Interviewer: The target is a branched-chain amino acid ABC transporter substrate-binding protein from Bacillota: MSIIETNKIDAMGISKDEEGLILMLADHLDWKNEPEHLTLLQDKINAYLGFIESNQHSDTYPNIVFEYYVIDVRFKYKATENCLKFFEAINTQLREFNIQVVKSED

The starting binder is a nanobody: QLQLVESGGGLVQAGGSMRLSCAASGTFDFVPMGWHRQAPGKQRELVARILGALTRYDDSVKGRFTISRDNTKNTVYLQMNSLKVEDTAVYYCAANVIWKTDDYVEIKDYWGQGTQVTVSS

The two are predicted to dock like this:
């Protein structure tokens, strides 16, 4: 995972209901250093918020106005309890803007 | 540490306009910021919030107030037009920063000291 990719996201797509934009974030890090990992994850999520703020998705979907945005974090290593609390805190701040952060584990 | 300093308040006649400023000191990260107000005898209430270009407003101020942000000056503004006596309050700037430690994750709220807005009839 790059800490900073200049306004670049790993992948995006339109939601099944066709009203939302799904932004995928791949997290390949283990949890050996949890505080550092959460800081890097916050920095990456902030970059994704900058992508949303700047409407960069309009380069790909120029005629679509999205009702909501989902940042889908896909963990190689199962998210810790503190990561889940971190997501809860972020989502508390972002839901009023129709943005949420969710996890996926495979 | 983030510190927030409001300015621009004062006395204005009903129907008038005023712009409040909130200068942030320290690192100005990509965080939600906003304005709240507290009228005499009432609870503090949200007026407007901003995250980059994304904005939300309390219904009582929609169409009259505009929140904006100048990242080059680390400053958030509240442009208040068509002011009513009911807008009289202390206005507070706020920022909500997620803080992480080894033991817990929490939201830390930062508030300014407030600036008085008084709308006279």
């Amino acid at each position: 995972m790059s800490i900073i990719e200049t306004n670049k996201i790993d992948a995006m797509g339109i939601s099944k209901d066709e009203e939302g934009l799904i932004l995928m974030l791949a997290d390949h890090l283990d949890w050996k250093n949890e505080p550092e990992h959460l800081t890097l994850l916050q920095d990456k999520i902030n970059a994704y918020l900058g992508f949303i703020e700047s409407n960069q998705h309009s380069d790909t979907y120029p005629n679509i106005v999205f009702e909501y945005y989902v940042i889908d974090v896909r963990f190689k290593y199962k998210a810790t309890e503190n990561c889940l609390k971190f997501f809860e805190a972020i989502n508390t701040q972002l839901r009023e803007f129709n943005i949420q952060v969710v996890k996926s584990e495979d | 540490q983030l510190q927030l300093v409001e300015s621009g308040g004062g006395l204005v006649q009903a129907g008038g306009s005023m712009r409040l400023s909130c200068a942030a000191s320290g690192t100005f990260d990509f965080v939600p910021m906003g304005w709240h107000r507290q009228a005499p005898g009432k609870q503090r209430e949200l007026v407007a919030r901003i995250l980059g270009a994304l904005t939300r407003y309390d219904d009582s101020v929609k169409g009259r107030f505009t929140i904006s942000r100048d990242n080059t000056k680390n400053t958030v503004y509240l442009q208040m037009n068509s002011l009513k006596v009911e807008d009289t309050a202390v206005y507070y700037c706020a920022a909500n920063v997620i803080w992480k430690t080894d033991d817990y994750v929490e939201i830390k709220d930062y508030w300014g000291q407030g600036t008085q807005v008084t709308v006279s009839s």

How does it sit?

Designer: It has no reliably placed pose. All structures and binding outcomes here are computed estimates, untested by experiment. Residues are numbered sequentially along each chain, not by an antibody scheme.

Interviewer: Each variant faces the best design so far, the incumbent. What does T55->Y + I98->K do?

Designer: Predicted binding is weaker. CDR2 gains an aromatic ring and CDR3 trades a hydrophobe for a charge, but without a dependable pose, contacts cannot explain it.

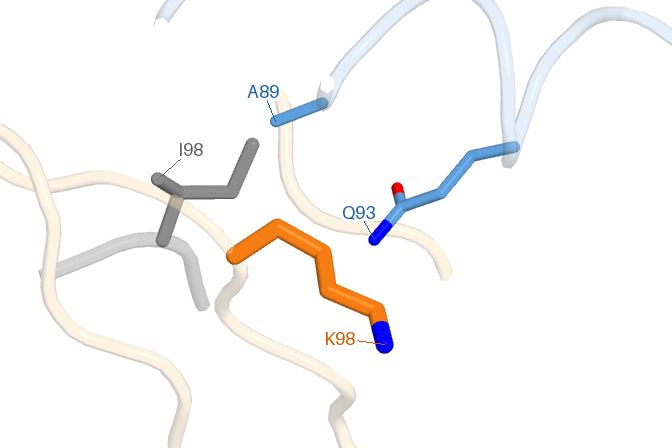
I98->K near target A89 and Q93, with the old binder laid onto the new pose, the old side chain gray, the new orange and target residues blue. Throughout, dashed lines are the polar contacts of just the one model drawn; some don't hold up in repeat predictions, and the text doesn't count them.

Interviewer: And N96->L + I98->Y?

Designer: This also weakens predicted binding. In CDR3, a polar amide becomes hydrophobic and isoleucine becomes a larger aromatic. The pose stays uncertain.

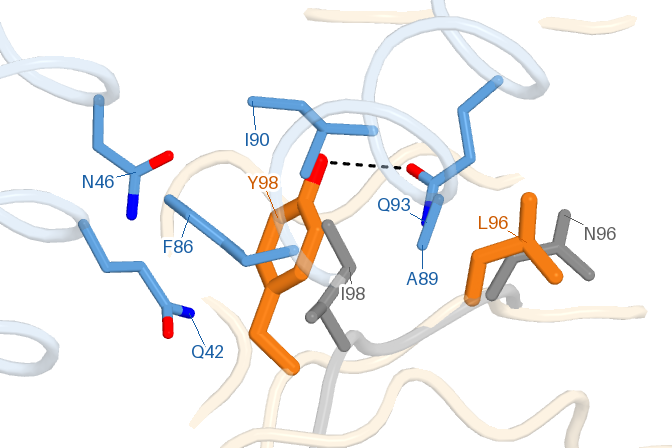
N96->L and I98->Y with target Q42, F86, I90 and Q93.

Interviewer: What about R49->D + R56->N?

Designer: Binding is predicted to be weaker. CDR2 loses two positive charges and gains a negative one, though no trustworthy contacts tie that to the result.

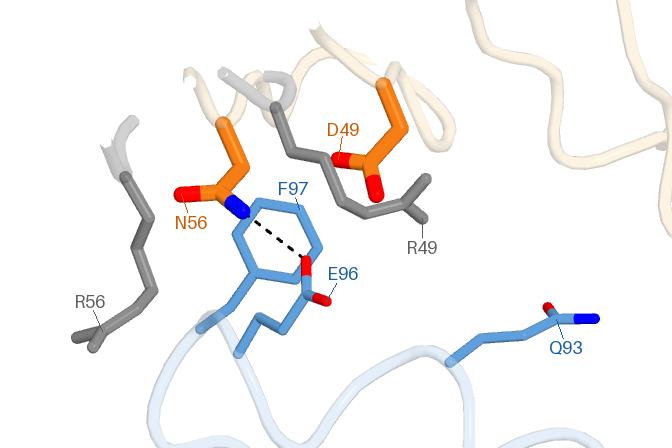
R49->D and R56->N beside target Q93, E96 and F97.

Interviewer: T55->Q + V105->M?

Designer: Weaker predicted binding again. Both side chains grow longer and more flexible, and the binder's placement remains unresolved.

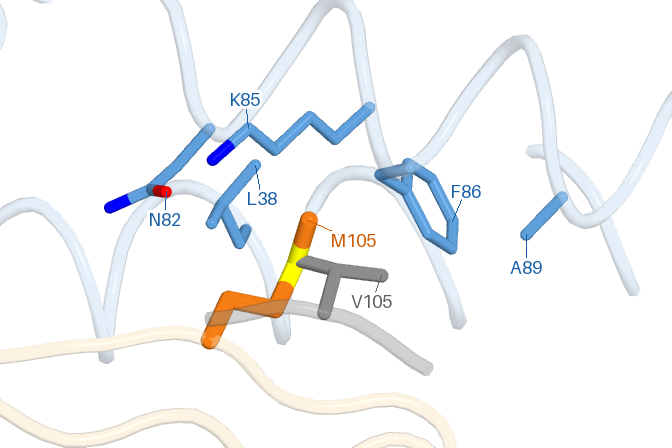
V105->M near target N82, K85 and F86.

Interviewer: How does I50->T + V105->T fare?

Designer: Predicted binding is about the same. Putting hydroxyls at two hydrophobic positions settles no pose, so the start remains the incumbent.

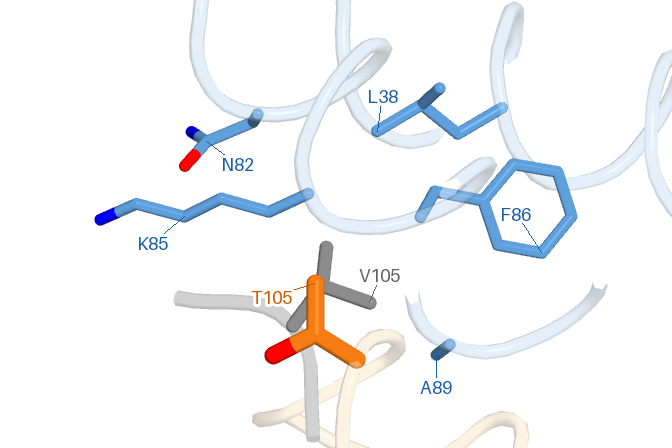
V105->T near target N82, K85 and F86.

Interviewer: And F30->I alone, in CDR1?

Designer: It leaves predicted binding essentially unchanged and is not kept. A branched hydrophobe replaces the ring, still without a clear pose.

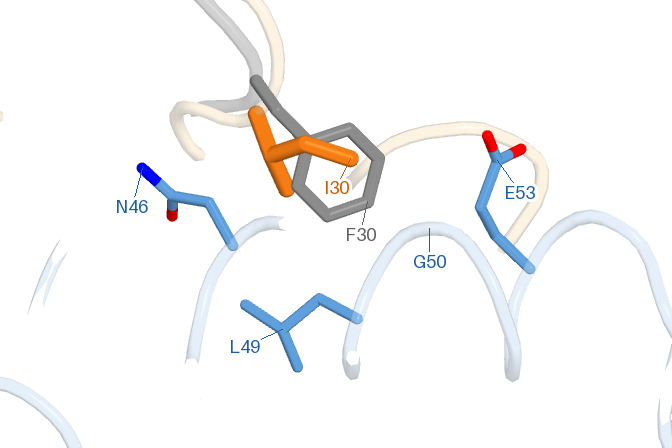
F30->I beside target N46, L49, G50 and E53.

Interviewer: What of R56->Y + V105->T?

Designer: Predicted binding weakens. An aromatic replaces a charge in CDR2 and CDR3 gains a hydroxyl, but there is no reliable interface to interpret.

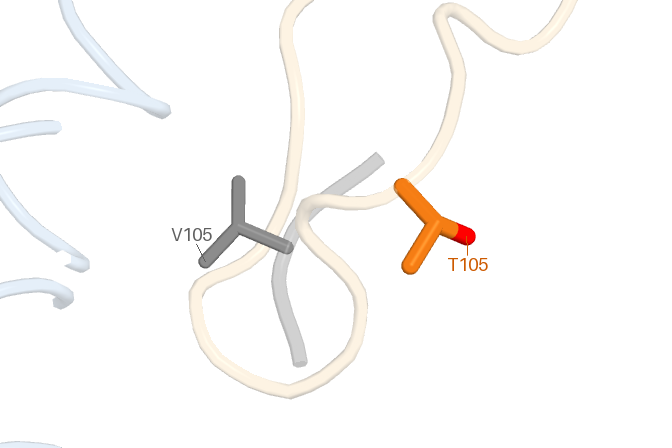
V105->T, with the old binder laid onto the new pose and no target residue close enough to draw.

Interviewer: What does K100->I do in CDR3?

Designer: Predicted binding is far stronger, making this the incumbent. A confident pose appears, with binder I100 against target P35, L38 and F86. That nonpolar patch probably welcomes isoleucine, whereas burying lysine's charge would be costly. As the only swap, it earns the credit.

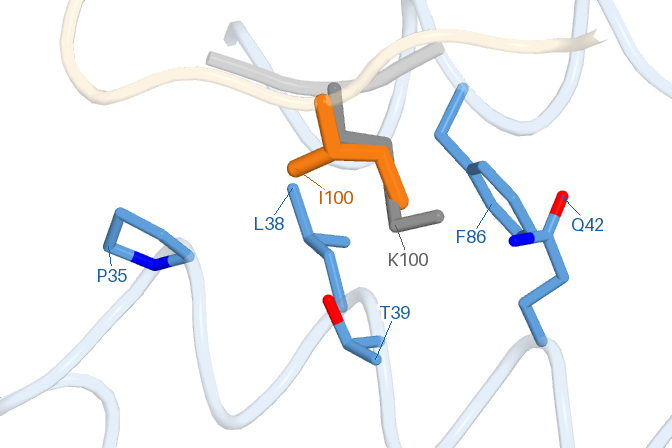
K100->I among target P35, L38, T39, Q42 and F86.

Interviewer: From there, L51->F + T55->I?

Designer: The pair gives weaker predicted binding. Binder F51 keeps leucine's contact with target F97 and adds Q93 and L94, while position 55 still only grazes F97. Binder V105 gains target N82, but binder R49 loses its packing against target E96, and binder I100 loses target F86. The added bulk may shift the binder off useful contacts.

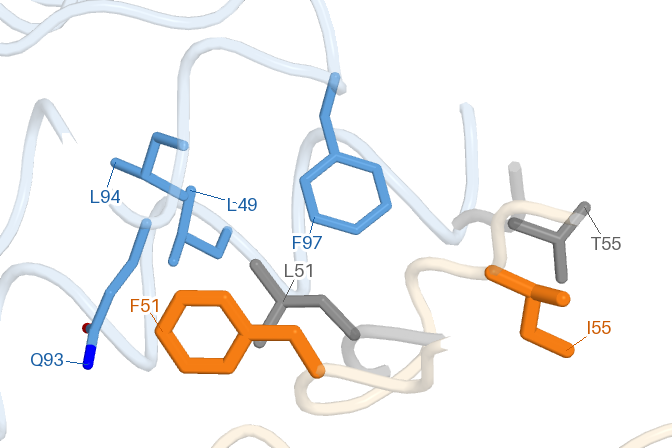
L51->F and T55->I with target L49, Q93, L94 and F97.

Interviewer: How about R56->N + Y104->G?

Designer: Predicted binding is stronger, and both swaps carry forward. Binder R56 merely rests against target E96, whereas N56 also hydrogen-bonds to it, so the shorter amide may fit better. Binder position 104 skims target N82 either way. Binder I100 gains target Q42, and binder I107 loses target T92. Neither swap can take sole credit.

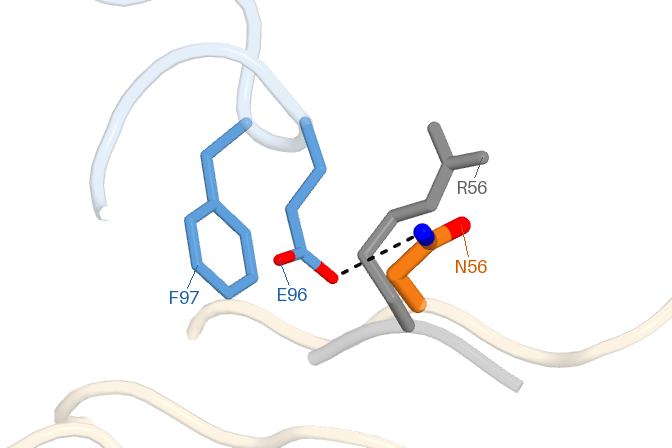
R56->N beside target E96 and F97.

Interviewer: And P32->A + I100->L?

Designer: These weaken predicted binding. Binder position 32 still meets target Q93, but binder L100 loses target P35 while keeping L38, Q42 and F86. Binder F30 gains target Q42 and I90, yet binder D29 approaches the similarly charged target D43. Altered branching, loss of proline's rigidity or repulsion could each contribute.

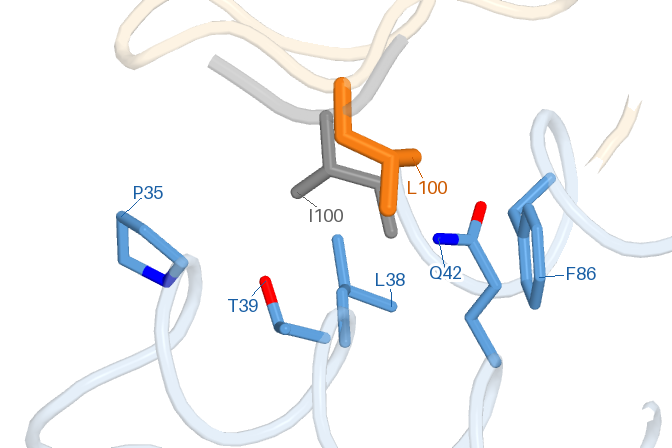
I100->L among target P35, L38, Q42 and F86.

Interviewer: What happens with D29->G + N56->R?

Designer: Binding is predicted to weaken. Binder position 29 has no lasting contact either way, and restoring arginine removes the hydrogen bond to target E96. Geometry seems to matter more than opposite charge here, though glycine may also loosen CDR1.

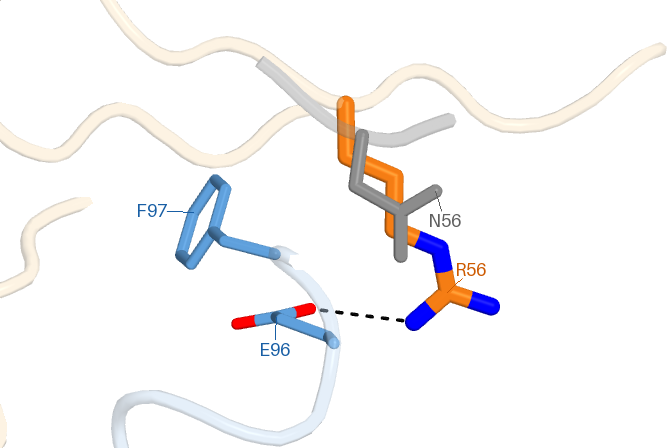
N56->R beside target E96 and F97.

Interviewer: L54->I + V105->E?

Designer: Predicted binding is far weaker, and the pose becomes unreliable. In the incumbent, binder L54 lies against target E53 and F97, and binder V105 against target N82 and F86. A carboxylate beside that F86 ring is plausibly costly, but rebranching binder position 54 could hurt too.

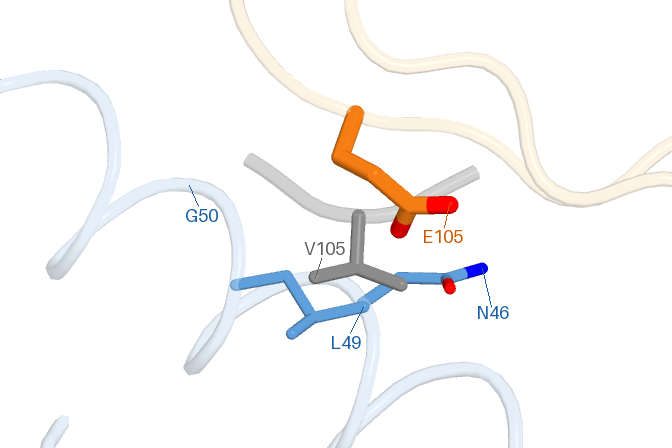
V105->E with target N46, L49 and G50, the old binder laid onto the new pose.

Interviewer: What about N56->K + I98->V?

Designer: The result is weaker predicted binding. Binder K56 touches target E96 without the hydrogen bond. Binder V98 keeps target F86 and A89 but loses I90, Q93 and the backbone hydrogen bond to Q42. Valine, one carbon smaller, may underfill the site, although the swaps are not separated.

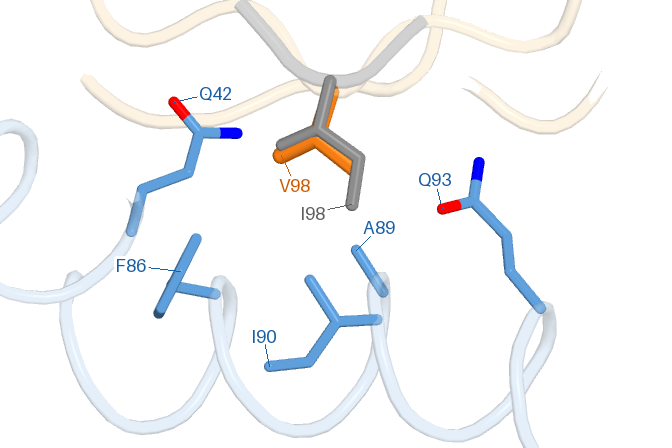
I98->V with target Q42, F86, A89, I90 and Q93.

Interviewer: And V31->A + A53->S?

Designer: Predicted binding holds about level, so the incumbent stays. Binder position 31 makes no consistent contact in either form. Binder S53 keeps the backbone hydrogen bond to target E53 and trades alanine's packing for further hydrogen bonding there, which may only repay the cost of shedding water.

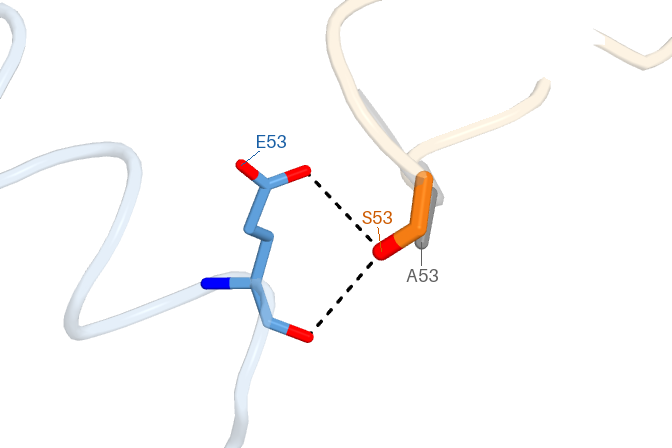
A53->S beside target E53.

Interviewer: How does F30->L + N96->F compare?

Designer: Its predicted binding is weaker. Binder L30 retains target N46 but loses L49 and G50. Binder F96 leans on target Q93 without the earlier backbone hydrogen bond, and binder I98 loses Q93. Binder N56 also moves its hydrogen bond to the backbone of target E96. A smaller residue in one loop and a larger one in another may disturb the seating.

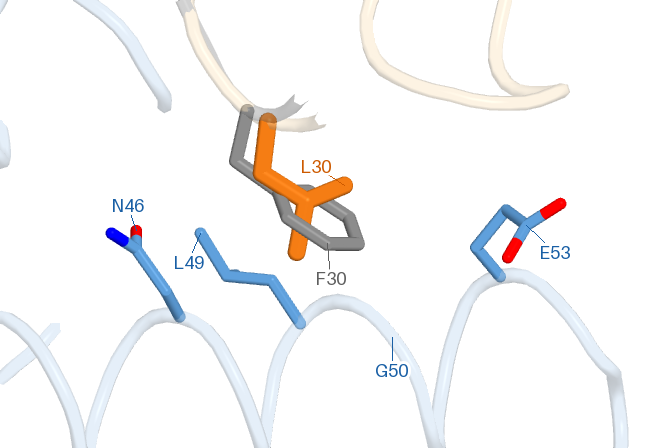
F30->L beside target N46, L49, G50 and E53.

Interviewer: I98->F + D102->N?

Designer: Predicted binding becomes much weaker, with no dependable pose. The incumbent's I98 nestles against target F86, A89, I90 and Q93, while its D102 only brushes target P35. Crowding by the ring is therefore the likelier cause, though unproven.

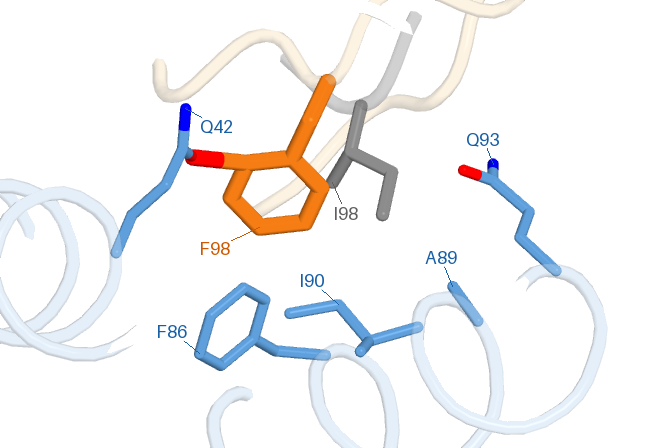
I98->F with target Q42, F86, A89, I90 and Q93.

Interviewer: And G52->S + W99->Y?

Designer: This variant has stronger predicted binding and becomes the incumbent. Where glycine hardly reaches target E53, binder S52 hydrogen-bonds to it through backbone and side chain. Binder L54 adds a backbone hydrogen bond there, and binder L51 gains target E53 and L94, while binder I100 loses target Q42. Serine may organize CDR2 around the glutamate. Binder position 99 has no steady contact before or after, but could contribute indirectly.

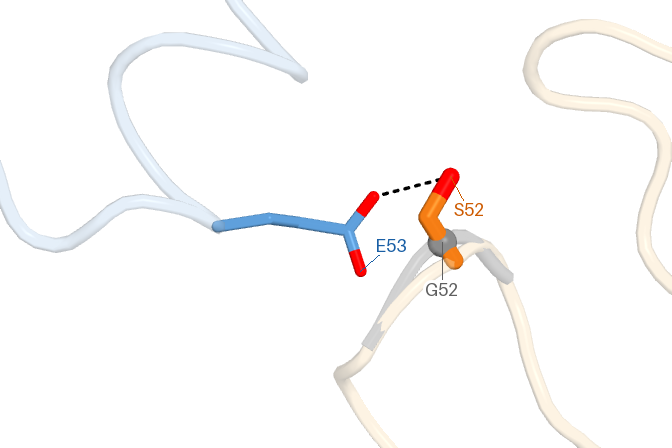
G52->S beside target E53.

Interviewer: Which design is best overall?

Designer: The one carrying G52->S + R56->N + W99->Y + K100->I + Y104->G, with a confident interface and far stronger predicted binding than the start: QLQLVESGGGLVQAGGSMRLSCAASGTFDFVPMGWHRQAPGKQRELVARILSALTNYDDSVKGRFTISRDNTKNTVYLQMNSLKVEDTAVYYCAANVIYITDDGVEIKDYWGQGTQVTVSS

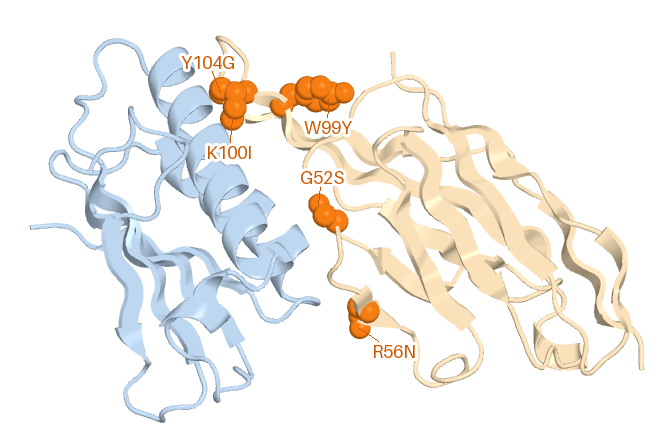
The final complex, with the target pale blue, the binder pale orange and side chains changed from the start as orange spheres.

Interviewer: What does this target want from a binder?

Designer: On this largely helical surface, the predictions favor closely fitted aliphatic side chains in CDR3. The clearest case is binder I100 on target P35, L38 and F86. Binder I98 covers target F86, A89, I90 and Q93, supported by binder V105 and I107. Elsewhere, the binder's aromatic F30 spans target N46, L49 and G50, and its L51 and L54 meet target F97.

They also favor short polar residues that make hydrogen bonds: binder S52 to target E53, binder N56 to target E96, and binder N96 to target Q93. Binder R49 adds a salt bridge to target E96.

In the binder, they argue against lysine at 100 and, more tentatively because the swaps come paired, against leucine there, glutamate at 105, resizing I98, long cations at 56, and phenylalanine at 51 or 96.